# Side-chain swaps in a minibinder against a Ruminococcus DUF2513 protein

The binder covers a patch of β-strands on a DUF2513 domain-containing protein from Ruminococcus, where exposed aliphatic and aromatic side chains lie beside polar ones, bordered by loops and a helix.

Target sequence: MKLDYDCLRSLLLKLEDFENLDDDLCYQSMTLDDMEKALTNFSKNEIAYATLKAKEGGLINANIVNADDCIYTCIYSSLTYDGHQFLDNVRNNNIWNKTKSIAKELGCTSFRSLLSISEKIILAMIQSQL

Starting 64-residue minibinder: VSFFFKKYKGNYKKAAEEILKYFEKQLKGSKKALRILRAFFKQVKDGQTLQEFFILAEKLLKKQ

The two are predicted to dock like this:
């Protein structure tokens, strides 16, 4: 199954916007149903697959709740430190489009390549300003 | 509402046990729901996973 990189980015943006800690410092969580309602441009299986890959890659804190041979739901809490770093890199559409293009050319199957590519693009931009 | 969180004042293990006890009674007609509930109970280790456990338990009950 292919990872939809735009789905992944949208999932991270939504989770960034979510208040995992309220004003009283009490924890809050999203479910897969909540994420589906927020990410209307993507199917449930695309969102679930992006969740699995984001978790595998250490971008998000989430629990995958299984029922026999199926996913019952996902419970999302927050972005990790690496998740925030990745999102800061790819929030800019020019960086995001370059990152996707290079990842596609290389046959990228994981977020780790997206992170590495986005960091190299930013470094090249910084070096060009010096 | 966060009745269980307030009652046990951050004793997450005791709060999780009481949540498990309450929802096991409500879910006795569903072996699948009980299996899911009990599996997640084993993962509760802090305030975050306690909140997640409660959310899961409520979702399982709504499906009944």

From the binder's third helix, Ile36 and Phe40 rest on the target's strands, and Arg35 pairs with target Asp68. The fourth helix runs from Gln48 and Gln51, beside target Tyr27, to Leu56, Lys59, Leu60 and Lys63, around target Tyr72.

All structures and outcomes here come from calculation, and none has been measured. Each design is made from the running best and compared with it.

## 1. T49Q

The swap T49Q, in the fourth helix, is predicted to be deleterious. Binder Thr49 only grazes target Asn63, yet with glutamine the complex cannot be modelled reliably. So marginal a contact does not explain the loss, and the starting design stays.

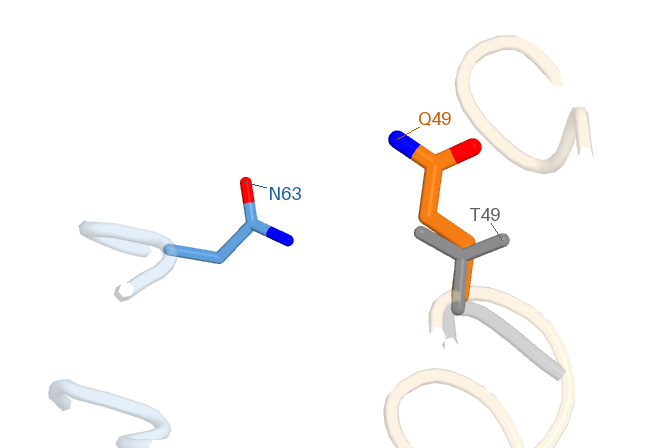
T49Q beside target Asn63, with the old side chain in gray, the new one in orange and target residues in blue. Each close-up shows one of several predicted models, with close polar atoms joined by dashes; a bond that most other predictions lack is treated as absent in the text.

## 2. K32R and L56E

Predicted affinity decreases sharply with K32R and L56E. Binder Lys32, in the third helix, hardly reaches target Ala67, whereas Leu56 lies against target Val65 and Tyr72. No dependable binding mode emerges. Burying a carboxylate on that nonpolar patch is a plausible cause, although neither swap is isolated.

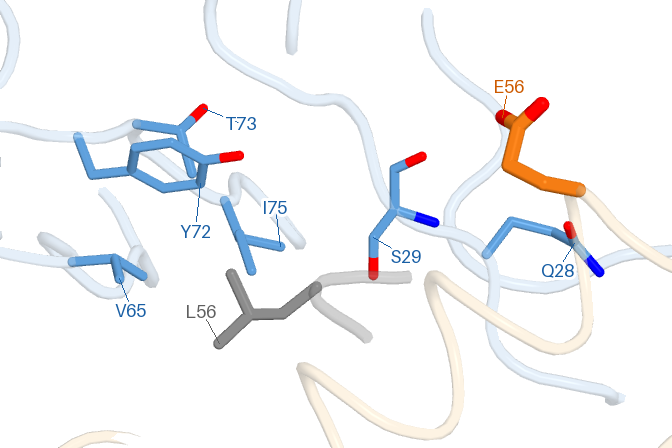
L56E, laid onto the earlier pose, near target Val65, Tyr72 and Ile75.

## 3. E52D

The calculation favors E52D, which becomes the running best. In the fourth helix, Glu52 hydrogen-bonds to target Asn63 and rests on target Ile75. Aspartate, one methylene shorter, keeps both contacts and adds a hydrogen bond to target Ser29, while binder Gln48 gains one to the backbone of target Gln28. The shorter side chain probably fits this polar site more closely.

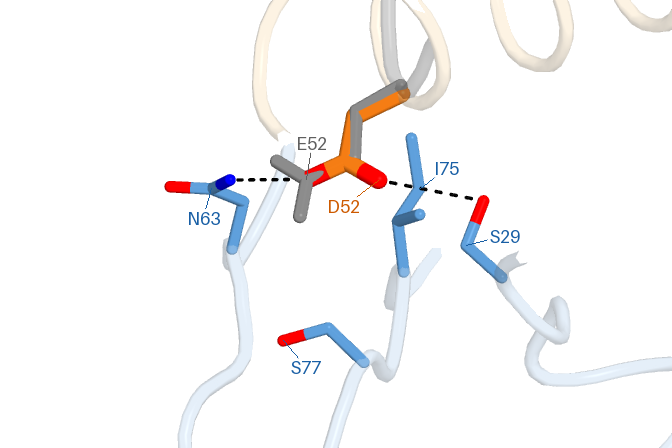
E52D among target Ser29, Asn63, Ile75 and Ser77.

## 4. L60I

L60I is predicted to be neutral and is not kept. Both isomers lean on target Tyr72 from late in the fourth helix, suggesting that this contact tolerates either branching pattern.

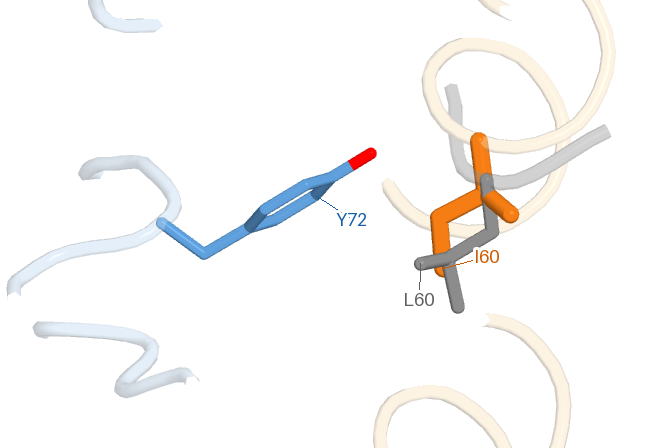
L60I beside target Tyr72.

## 5. K32W, Q48W, L56V and K63I

Together, K32W, Q48W, L56V and K63I are strongly disfavored. In the running best, Gln48 hydrogen-bonds to target Asn20 and the Gln28 backbone, binder Leu56 and Lys63 touch target Tyr72, and binder Lys32 is peripheral. The variant has no trustworthy placement, and the damage cannot be apportioned among its swaps.

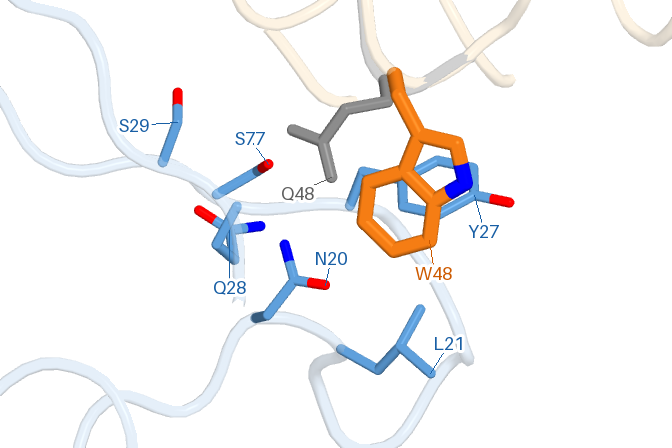
Q48W, laid onto the earlier pose, near target Asn20, Tyr27, Gln28 and Ser77.

## 6. I55T and K59W

Predicted affinity increases with I55T and K59W, and both fourth-helix swaps are carried forward. Binder Ile55 only skims target Ser29 and Thr31, but threonine hydrogen-bonds to the serine and contacts target Ile75. Binder Trp59 replaces lysine's salt bridge to target Asp33 with a hydrogen bond, and covers target Thr31 as well as Tyr72 and Thr73.

Elsewhere, binder Lys32 engages target Asp68 and Tyr72, and binder Leu56 shifts from target Tyr72 to Ile75. Either the new hydroxyl or the broad indole could account for the gain.

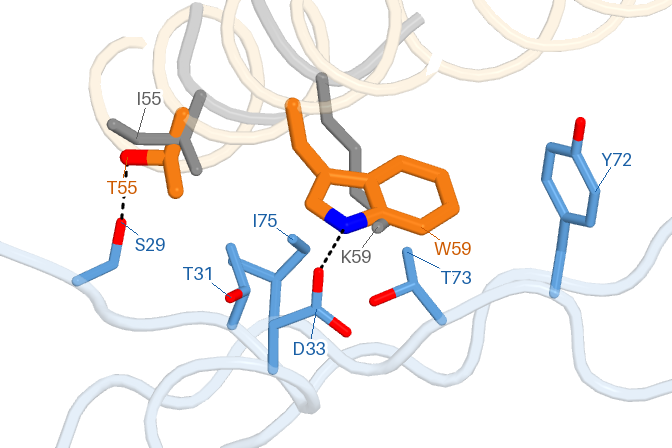
K59W and I55T with target Ser29, Thr31, Asp33, Tyr72 and Ile75.

## 7. K32I and D52T

K32I with D52T is predicted to be highly deleterious. Binder Ile32 still touches target Tyr72 but cannot form the salt bridge to target Asp68. Binder Thr52 sits against target Asn63 and Ile75 without aspartate's hydrogen bonds, and binder Thr55 also loses its bond to target Ser29. Nonpolar contact seems a poor substitute for these polar links, though either swap may dominate.

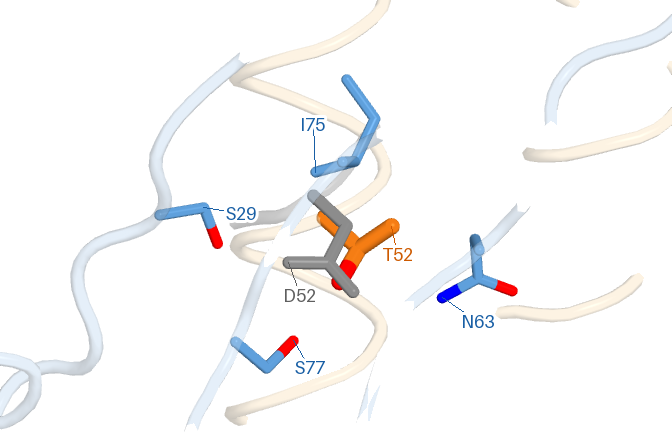
D52T among target Ser29, Asn63, Ile75 and Ser77.

## 8. F5E and T55Q

The calculation disfavors F5E combined with T55Q. In the first helix, Phe5 has no lasting target contact, and glutamate merely brushes target Cys26 and Tyr27. Binder Gln55 contacts target Thr31 in place of Ser29 and Ile75, while binder Lys32 gains a hydrogen bond to target Tyr72. Glutamine may be too long for threonine's site, but losing the phenylalanine could also matter.

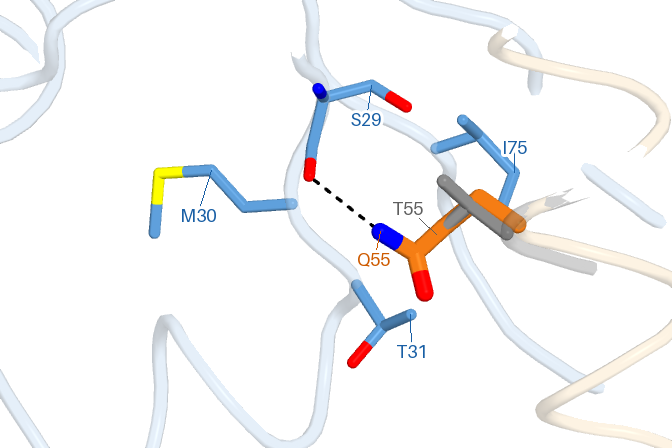
T55Q near target Ser29, Thr31 and Ile75.

## 9. Q51N

With Q51N alone, predicted affinity decreases. Like glutamine, asparagine at this fourth-helix position lies against target Tyr27 and Gln28. It also hydrogen-bonds to target Ser29, while binder Thr55 loses its own bond to that serine. The two appear to compete, so a new hydrogen bond need not be a net gain.

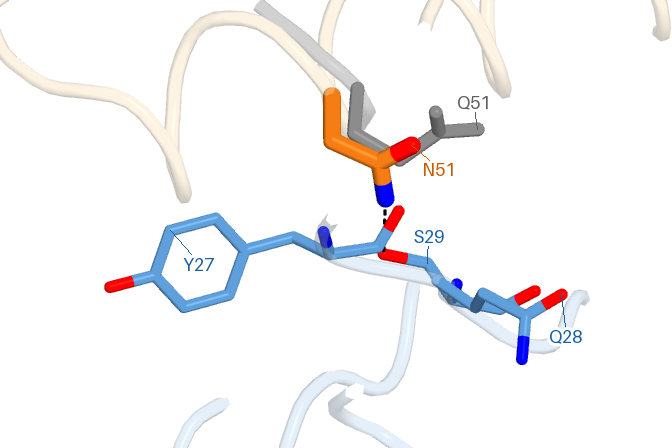
Q51N beside target Tyr27, Gln28 and Ser29.

## 10. Q48V, T55N, L56M and K63W

A large decrease in predicted affinity follows Q48V, T55N, L56M and K63W. Beforehand, binder Gln48 and Thr55 hydrogen-bond to target Asn20 and Ser29 respectively, binder Leu56 covers target Val65 and Ile75, and binder Lys63 has no stable partner. Valine cannot reproduce glutamine's side-chain bonding, but the modelled complex is too uncertain to single out a cause.

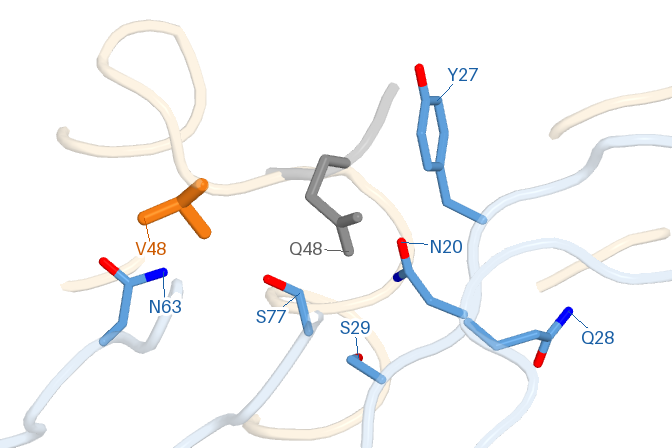
Q48V, laid onto the earlier pose, near target Asn20, Tyr27 and Ser77.

## 11. A33K, Q43K, T55V and W59L

The combination of A33K, Q43K, T55V and W59L is predicted to be neutral, so the running best stands. Both new third-helix lysines make only glancing contacts. Binder Val55 lacks the hydroxyl that bonds to target Ser29, and binder Leu59 keeps target Tyr72 and Thr73 but gives up Thr31 and Asp33. Binder Lys32 loses its contacts, while Leu56 returns to target Tyr72. The contacts do not explain why these losses cost so little.

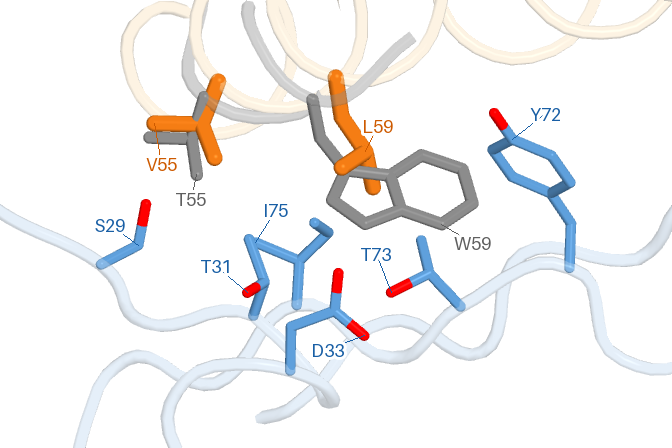
W59L and T55V with target Ser29, Asp33, Tyr72 and Thr73.

## 12. T55I

The reversion T55I is disfavored by the calculation. Isoleucine loses the hydrogen bond to target Ser29, and neither it nor binder Leu56 sits firmly on target Ile75. This isolates a contribution from threonine in design 6. Since valine is tolerated amid the other swaps of design 11, small size may matter alongside the hydroxyl.

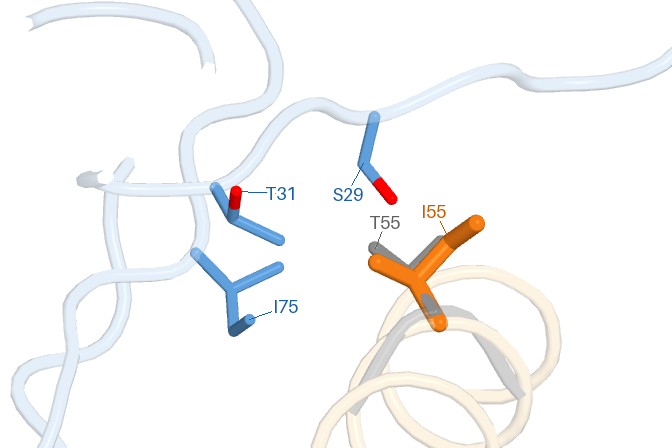
T55I near target Ser29, Thr31 and Ile75.

## 13. Q51L and W59T

Q51L and W59T are jointly predicted to be very deleterious. They remove the binder's amide beside target Tyr27 and Gln28 and its indole over target Thr31, Tyr72 and Thr73, leaving no convincing complex. Threonine may be too short to cover that surface, or leucine may suit the loop poorly.

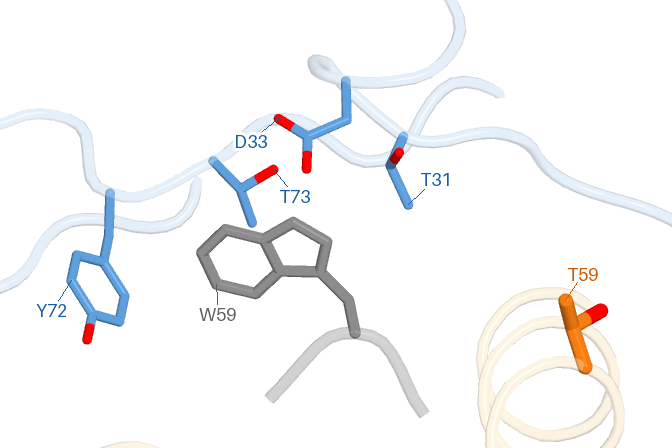
W59T, laid onto the earlier pose, near target Thr31, Asp33, Tyr72 and Thr73.

## 14. Q48W

By itself, Q48W decreases predicted affinity steeply. Binder Gln48 fits against target Tyr27 and Ser77 while hydrogen-bonding to target Asn20, and with tryptophan the binder finds no well-defined position. The rigid ring probably cannot replace a slender polar side chain here, which could also suffice to explain design 5.

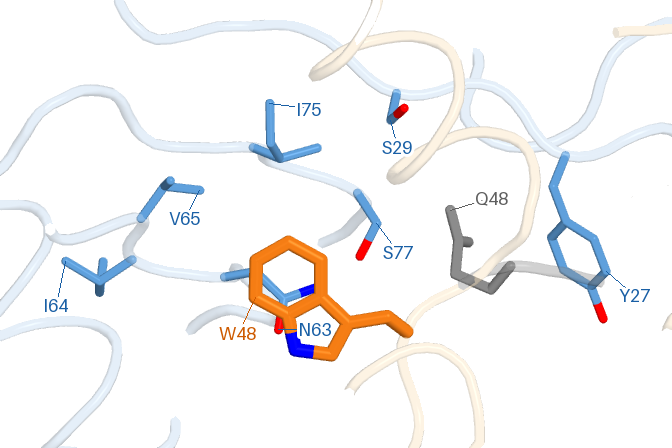
Q48W, laid onto the earlier pose, near target Tyr27, Ser29, Asn63 and Ser77.

## 15. K32T, R35K, Q48K and L56I

The calculation strongly disfavors K32T, R35K, Q48K and L56I as a group. In the running best, Lys32 pairs with target Asp68, Gln48 bonds to target Asn20, Leu56 meets target Val65 and Ile75, and Arg35 has no persistent contact. The variant's own contacts are unresolved. Losing Gln48 is a reasonable suspect, though the other swaps may contribute.

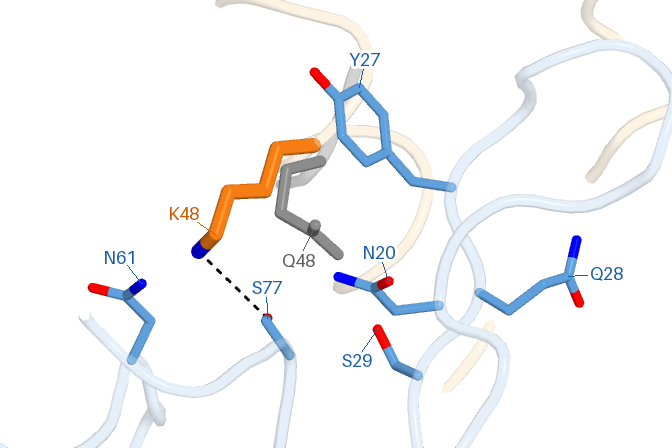
Q48K near target Asn20, Tyr27, Gln28 and Ser77.

## 16. S2K, W59L, L60I and K63R

S2K, W59L, L60I and K63R are together predicted to be beneficial, and all are kept. In the first helix, where serine has no regular partner, Lys2 forms salt bridges with target Asp22 and Asp24 and touches target Cys26. Binder Leu59 retains target Thr31 and Thr73 but releases Asp33 and Tyr72. Binder Arg63 takes up both, pairing with the aspartate, lying against the tyrosine and bonding to its backbone, despite the nearby positive charge of target Lys44.

Binder Ile60 stays on target Tyr72, which binder Leu56 regains and Lys32 leaves, and binder Thr55 and Leu56 both lose target Ile75. The new charge pairs are a plausible source of the gain, but no design isolates them.

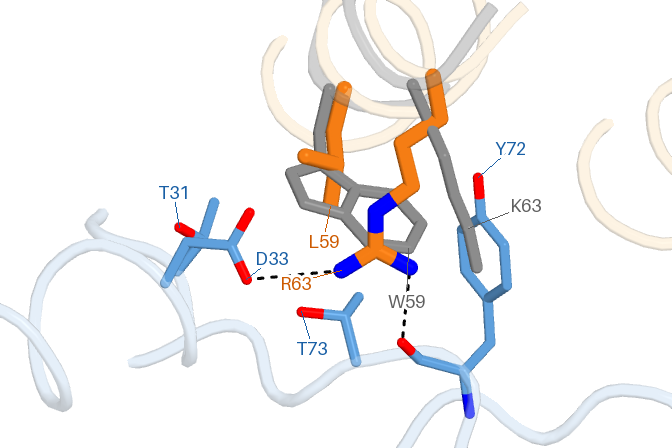
W59L and K63R with target Thr31, Asp33, Tyr72 and Thr73.

## The resulting binder

Design 16 is the best overall, with a confidently modelled interface and a predicted affinity far above that of the start. Relative to the starting sequence, it carries S2K, E52D, I55T, K59L, L60I and K63R.

Final sequence: VKFFFKKYKGNYKKAAEEILKYFEKQLKGSKKALRILRAFFKQVKDGQTLQDFFTLAELILKRQ

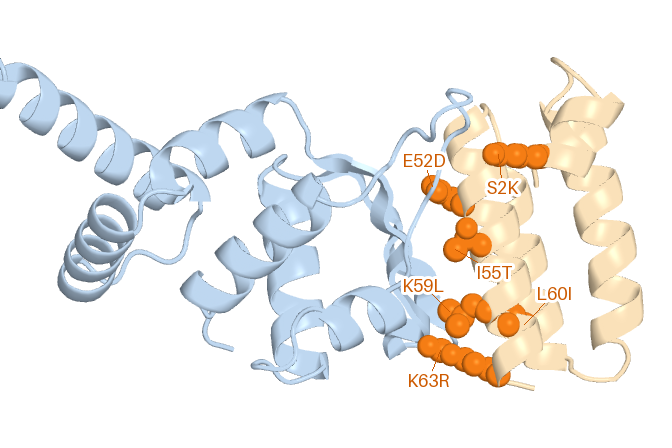
The whole final complex, with the target pale blue, the binder pale orange and side chains that differ from the start as orange spheres.

## What this target wants from a binder

The predictions favor a polar stretch of the fourth helix facing target Asn20, Tyr27, Ser29 and Asn63. On the binder, this means glutamine at 48 and 51, aspartate at 52 and a compact residue at 55, preferably threonine. Single swaps support each of these choices.

Beside this stretch, the favored designs cover target Val65, Ala67, Tyr72 and Thr73 with nonpolar binder residues: Ile36 and Phe40, which are never varied, Leu56, leucine or tryptophan at 59, and leucine or isoleucine at 60. At the rim, binder Lys2 meets target Asp22 and Asp24, binder Lys32 and Arg35 meet target Asp68, and binder Arg63 meets target Asp33, although the evidence for these charges comes only from combined swaps.

The calculations argue against bulk at binder position 48, glutamine at 49, a shorter amide at 51 and isoleucine at 55. Every design that replaces Gln48 or Leu56, or removes the carboxylate at 52, is strongly disfavored, usually with other swaps present, so these side chains are best preserved.